# Substitutions in a minibinder against holo-[acyl-carrier-protein] synthase

The target is holo-[acyl-carrier-protein] synthase from Betaproteobacteria.

Target sequence: MIFGIGTDIVEIQRIEKIFSKFNNRFAKKILSKKEYEAFQISNAPAHFLAKRFAAKEAVAKALGLGFRDPISFHGIEVDHNDLGAPFFKFNAQISKFLDQKKINKCHLSISDEKNIASAFVVLEV

Starting binder: MTAEEERRAGMPASDNKARWVARFLQILMSDPGDEALFEALYERISVMTNRQVDEYFDEMLDEILPLVEAKEAAEEAAQ

Predicted structure:
């Protein structure tokens, strides 16, 4: 049974403008430590950041809480399996919240083009 | 700017555009979990045209940067 769904679409040129003025300040606020290390060596940092932002927004929408406690940008980490498919890692507080809501599967899909990144999330109970 | 680009600039911004612009500004202005600020920004942006949103975003980035720099300088001075 579906608990919720979320989708988000981000214009990459907005992220590029933030970089030009704020350098890495925005990235530090939304990326986990592991994600930030990967971001620093990425060949396409604006695409990298846009995809992570879209994914985290999409799961926050699917939960229906936005970024209210316990949901946080740093508590949501996007990783990739051996086949390159994206999936979420959640911190202890978010994991506990998901268990309380009986959410046992979280599906993530990410796509991008030259100027946009998008994410789609499905939560199952 | 082509006639089509001019027409689109005068059209209402999509809900998705209003939300991401509000979220970007909220994150730059405050702590990432400040949902009250996000909602206030979203309400203001959601009634704008695409041109107004683009101009507002650029203006806000210019206004936010010196505030962020002043906060960082104050934190360094307090060490």
């Amino acid at each position: 049974m579906i608990f919720g769904i979320g989708t988000d679409i981000v214009e990459i040129q907005r992220i590029e403008k933030i970089f030009s003025k704020f350098n890495n300040r925005f990235a530090k606020k939304i990326l986990s430590k592991k994600e930030y290390e990967a971001f620093q060596i990425s060949n396409a940092p604006a695409h990298f950041l846009a995809k992570r932002f879209a994914a985290k927004e999409a799961v926050a929408k699917a939960l229906g809480l936005g970024f209210r406690d316990p949901i946080s940008f740093h508590g949501i980490e996007v990783d990739h399996n051996d086949l390159g498919a994206p999936f979420f890692k959640f911190n202890a507080q978010i994991s506990k919240f998901l268990d309380q809501k009986k959410i046992n599967k979280c599906h993530l899909s990410i796509s991008d083009e030259k100027n946009i990144a998008s994410a789609f999330v499905v939560l199952e109970v | 700017m082509t006639a089509e680009e001019e027409r689109r600039a005068g059209m209402p911004a999509s809900d998705n555009k209003a939300r991401w612009v509000a979220r970007f500004l909220q994150i730059l202005m405050s702590d990432p979990g400040d949902e009250a600020l996000f909602e206030a920004l979203y309400e203001r942006i959601s009634v704008m045209t695409n041109r107004q949103v683009d101009e507002y975003f650029d203006e806000m980035l210019d206004e936010i940067l010196p505030l962020v720099e002043a906060k960082e300088a104050a934190e360094e001075a307090a060490q």

All structures and outcomes here are computed predictions rather than measurements.

## Round 1: L61A

According to the prediction, the L61A variant binds worse than its parent, the starting design. On binder helix 4, L61 rests against target K17, K21 and F22. Alanine no longer reaches K17, and binder W20 and L28 lose contact with target E11 and I18, respectively. A methyl group is probably too small for this space.

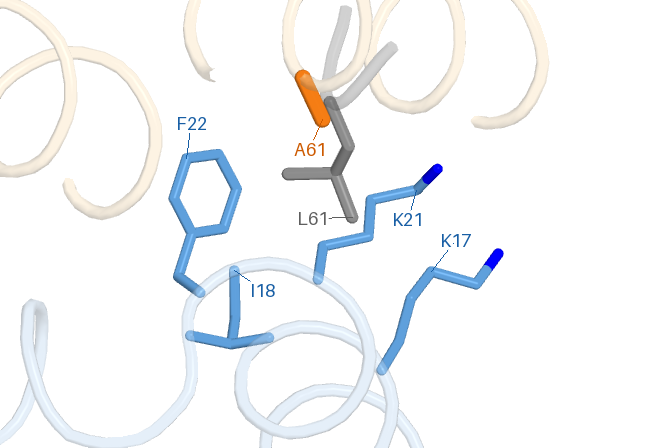
L61A, with the old side chain gray, the new one orange, and target K17, I18, K21 and F22 blue. Only one of the repeated predictions is pictured each time, with dashes for its possible hydrogen bonds; the text counts only contacts that most of the models share.

## Round 2: I27L

With I27L introduced, predicted affinity holds steady. On helix 2, I27 touches target F26, K29, I30 and F73. Leucine keeps the aromatic contacts and the backbone hydrogen bond to K29, which may be enough, but stops packing against K29 and I30. The parent keeps I27.

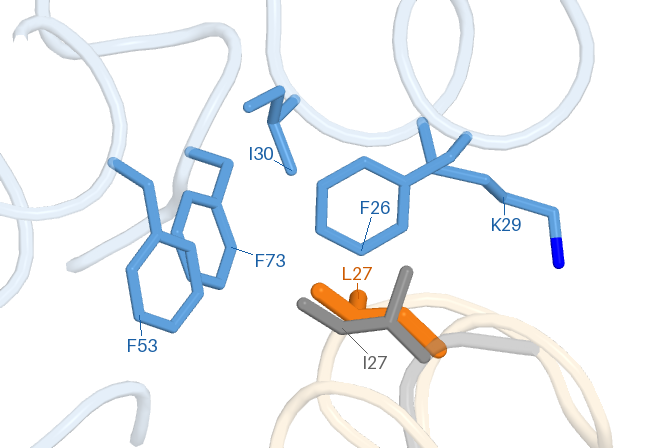
I27L beside target F26, K29, I30, F53 and F73.

## Round 3: F24M

The F24M variant shows improved predicted binding and becomes the parent. At this helix 2 position, methionine meets the same target residues as phenylalanine: R14, I15, I18, F26 and F53. Binder R23 also gains packing against its salt-bridge partner, target E57. A flexible side chain may fit this largely hydrophobic pocket better than a rigid ring.

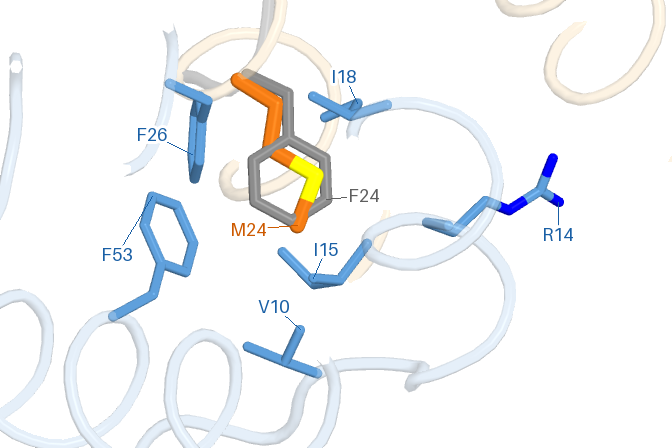
F24M among target V10, R14, I15, I18, F26 and F53.

## Round 4: L61H

The L61H variant is predicted to bind far worse than the parent. Histidine keeps all of leucine's current target neighbours, K17, I18, K21 and F22, so the likely problem is a polar ring in a spot suited to hydrocarbon. Binder W20 also trades its target E11 contact and I9 backbone hydrogen bond for contact with I15, while binder M24 loses target R14.

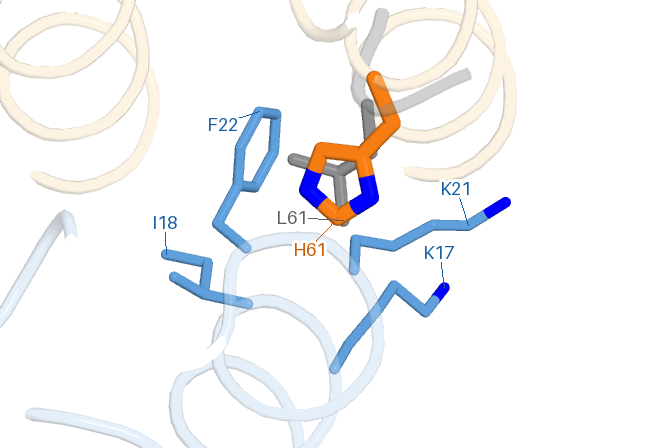
L61H beside target K17, I18, K21 and F22.

## Round 5: L65H

With L65H introduced, computed affinity falls. On helix 4, L65 lies against target F22. Histidine keeps that contact and adds both packing and a hydrogen bond to the backbone of target K21. These additions apparently do not repay the loss of a nonpolar partner for the aromatic ring.

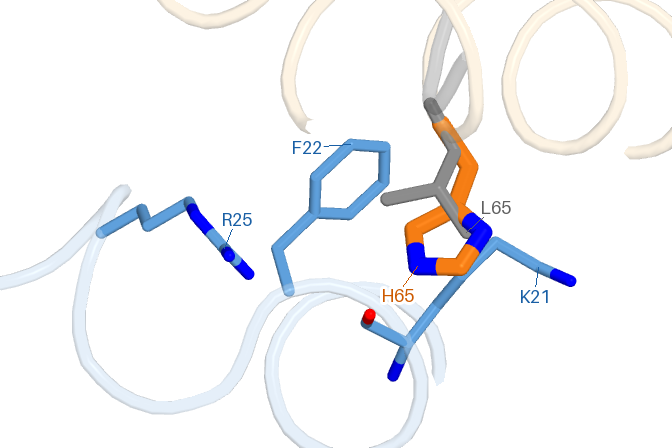
L65H near target K21, F22 and R25.

## Round 6: G10N

The G10N variant shows essentially unchanged predicted binding and is not carried forward. Neither glycine nor asparagine makes a lasting target contact from this helix 1 position, which fits the neutral result.

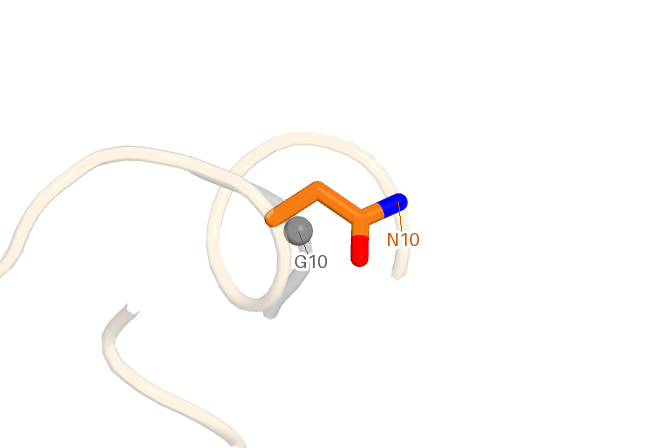
G10N, with no target residue close enough to draw.

## Round 7: D54M

According to the prediction, D54M binds worse than the parent. On helix 4, D54 forms a salt bridge with target R14, whereas methionine only grazes target K17. Binder W20 changes contacts as in round 4, and binder R23 loses its packing against target E57. The cost could come from these wider shifts, so it cannot be assigned to the missing bridge.

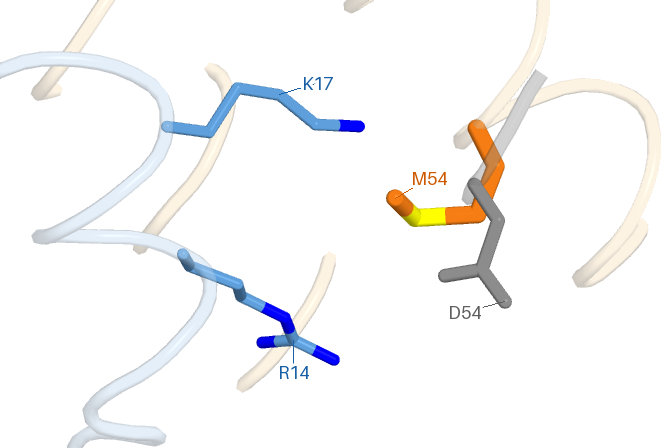
D54M near target R14 and K17.

## Round 8: K17T

With K17T introduced on binder helix 2, modelled affinity stays level. Threonine removes a positive charge near target R14 and scarcely reaches that residue. Binder V21 gains contact with R14 as binder M24 loses it. Relieving the apparent repulsion brings no net benefit, and the parent keeps its lysine.

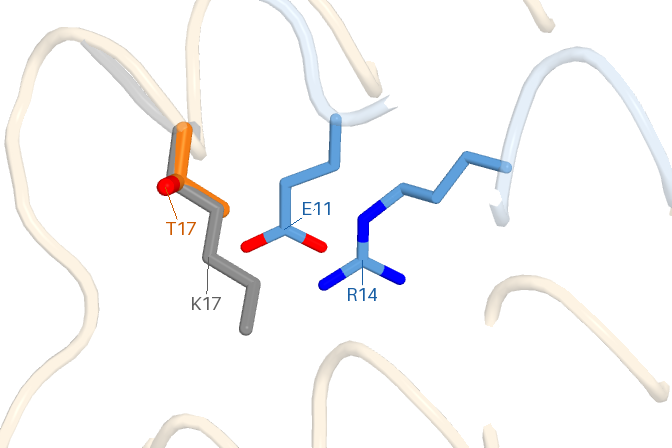
Binder K17T near target E11 and R14.

## Round 9: D54L

The D54L variant shows about the same predicted binding as the parent, which keeps D54. Leucine replaces the salt bridge with packing against target R14, while binder K17 and M24 lose their interactions with that arginine. The bridge therefore looks dispensable, and its loss alone is unlikely to explain D54M.

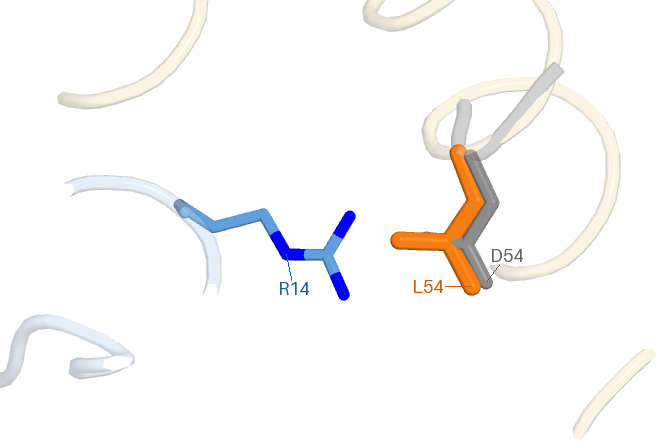
D54L beside target R14.

## Round 10: R19M

The R19M variant is predicted to bind no differently from the parent. On helix 2, R19 only brushes target K61. Methionine settles against that lysine, and binder D54 adds packing with target R14. These extra contacts seem to matter little, and R19 stays.

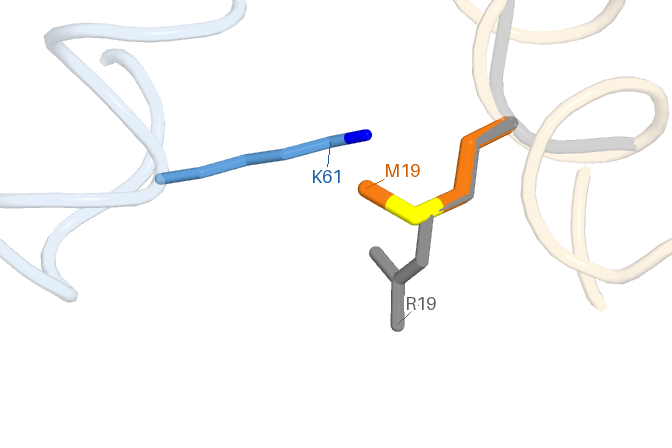
R19M beside target K61.

## Round 11: F57Y

With F57Y introduced, predicted affinity drops. Tyrosine preserves the contacts that F57 makes from helix 4 with target R14, K17 and I18, and adds a hydrogen bond to the R14 backbone. Binder K17 and D58 gain packing, but W20 and R23 change as in round 7. Accommodating a hydroxyl here may cost more than its hydrogen bond returns.

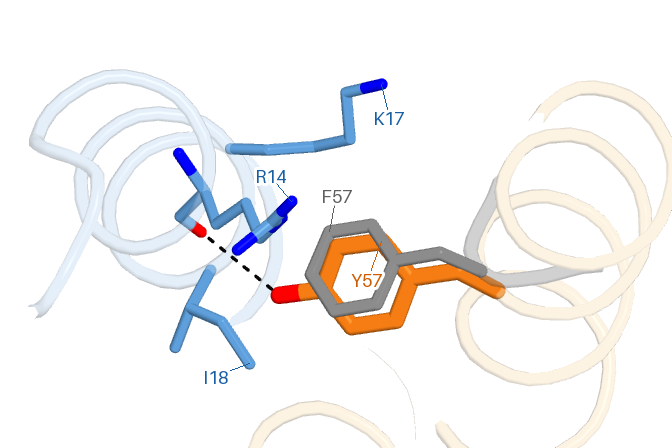
F57Y against target R14, K17 and I18.

## Round 12: E39L

The E39L variant shows unchanged binding in the prediction and is not adopted. On helix 3, E39 forms a salt bridge with target R68, which leucine hardly reaches. The pair seems to contribute little, as is common when water competes for both charges.

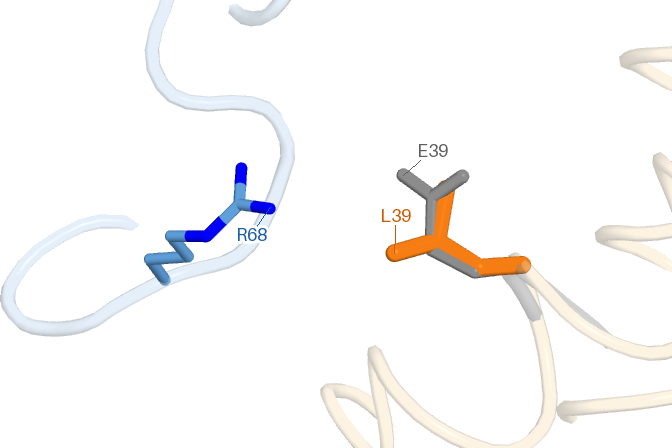
E39L near target R68.

## Round 13: L61N

The prediction has L61N binding worse than the parent. Asparagine retains target K21 and F22 but loses K17 and I18, and binder W20 and M24 change as they do with L61H. Taken with alanine and histidine, this suggests that position 61 needs both bulk and hydrophobicity.

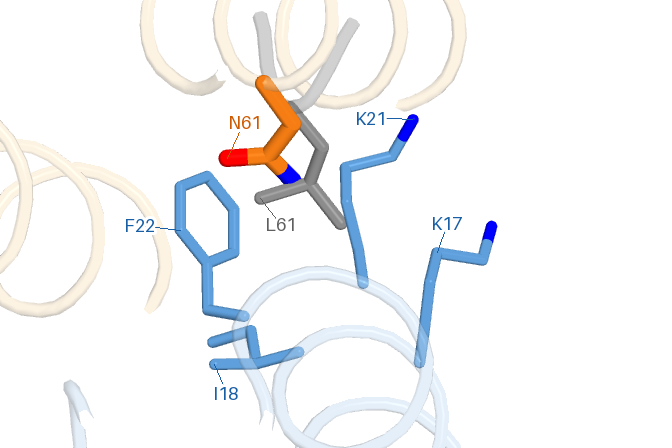
L61N beside target K17, I18, K21 and F22.

## Round 14: E35R

With E35R introduced, computed affinity holds steady. On helix 3, E35 touches target F67 and R68 and hydrogen-bonds to the F67 backbone. Arginine keeps only the R68 contact, bringing like charges together, and binder R23 loses packing against target E57. The contacts do not explain why this is tolerated. The parent keeps E35.

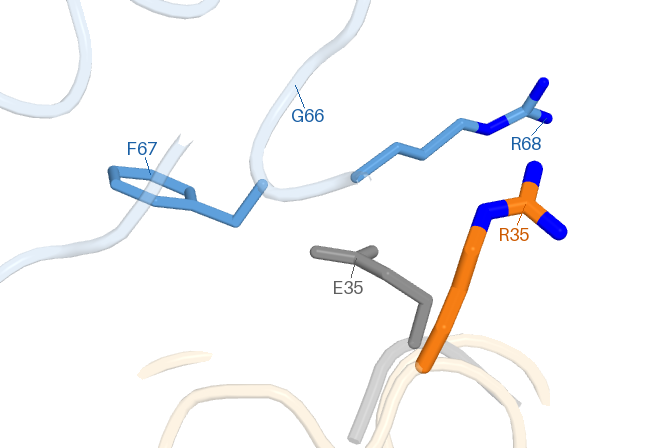
E35R near target G66, F67 and R68.

## Round 15: D62L

The D62L variant shows reduced predicted binding. On helix 4, D62 forms a salt bridge with target K21, while leucine finds no stable partner. This charge pair may matter, although binder K17 also gains contact with target R14, and binder W20 and R23 change as in round 7.

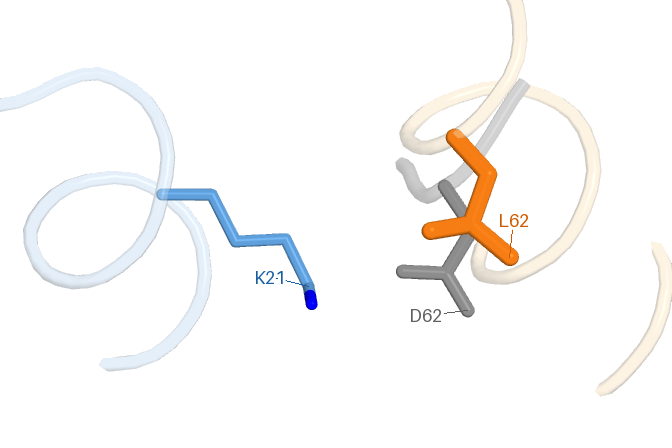
D62L near target K21.

## Round 16: W20T

According to the prediction, W20T binds better than the parent, so F24M+W20T becomes the new parent. On helix 2, W20 touches target V10, E11, R14 and F53 and hydrogen-bonds to the I9 backbone. Threonine keeps only F53, while binder V21 gains contact with target R14.

The contacts alone do not explain the gain, though removing a bulky indole may let the helix seat more comfortably. The result also cautions against blaming earlier declines simply on lost W20 contacts.

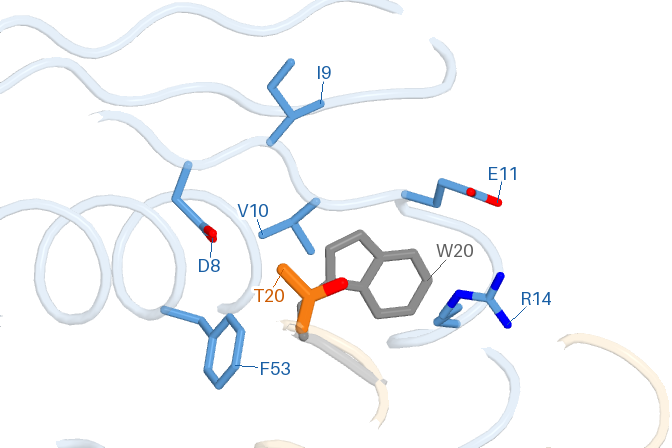
W20T among target D8, I9, V10, E11, R14 and F53.

## Round 17: D54N

With D54N introduced, predicted affinity stays about the same, and the parent is retained. Asparagine replaces the salt bridge to target R14 with a hydrogen bond, again suggesting that a negative charge is optional here.

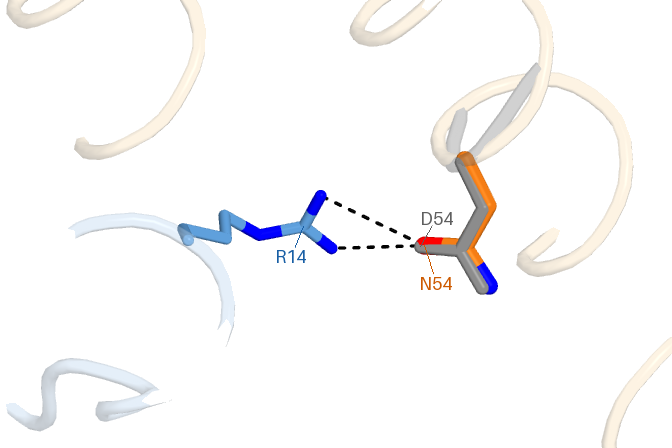
D54N beside target R14.

## Round 18: D54R

The D54R variant shows unchanged modelled binding and is not kept. Arginine gives up the bridge to target R14 and makes only glancing contact with target K17. Even charge reversal is tolerated on this parent, so the D54M decline probably reflects something particular to methionine or to its W20-containing background.

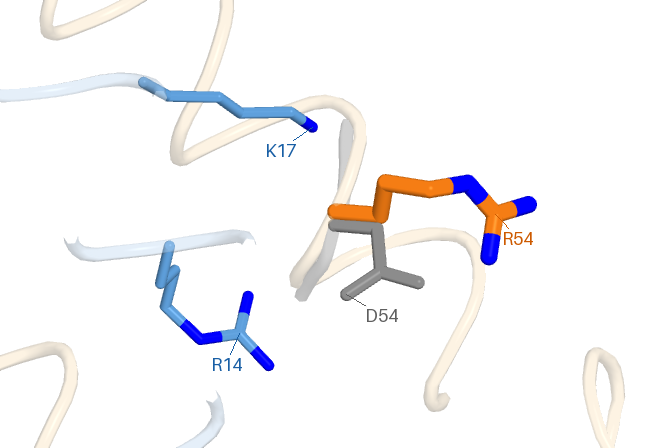
D54R near target R14 and K17.

## The resulting design: F24M+W20T

The best design overall is F24M+W20T. It is predicted to bind far better than the starting design, and its interface is modelled with confidence.

Final binder: MTAEEERRAGMPASDNKARTVARMLQILMSDPGDEALFEALYERISVMTNRQVDEYFDEMLDEILPLVEAKEAAEEAAQ

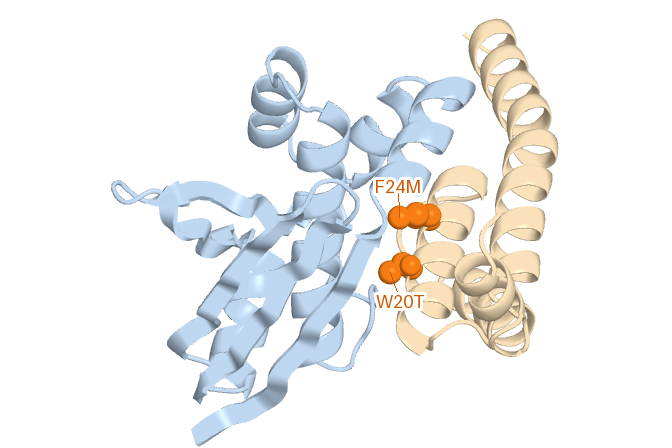
The whole complex, with the target pale blue, the binder pale orange, and the F24M+W20T side chains as orange spheres.

## What the predictions favor against this target

The predictions favor a hydrophobic interface carried by binder helices 2 and 4. On helix 2, they prefer flexible methionine to phenylalanine at 24, facing target I15, I18, F26 and F53, and small threonine to tryptophan at 20. Binder I27 and L28 extend this surface, with leucine also acceptable at 27.

On helix 4, they favor phenylalanine at 57 and leucines at 61 and 65, covering target I18, F22 and the neighbouring lysines. Avoid shrinking position 61 or adding polar groups at these three sites, even where a new hydrogen bond forms.

Among the binder's charges, D62 opposite target K21 looks worth keeping, while 17, 19, 35 and 39 each tolerate the substitution tried. Position 54 accepts leucine, asparagine and arginine, but methionine is best avoided. Binder N16, R23, D58 and E72 make polar contacts with target I9, E57, K17 and R25, respectively, but their importance is untested. Overall, predicted binding appears to depend more on side-chain fit and suitable polarity than on added contacts.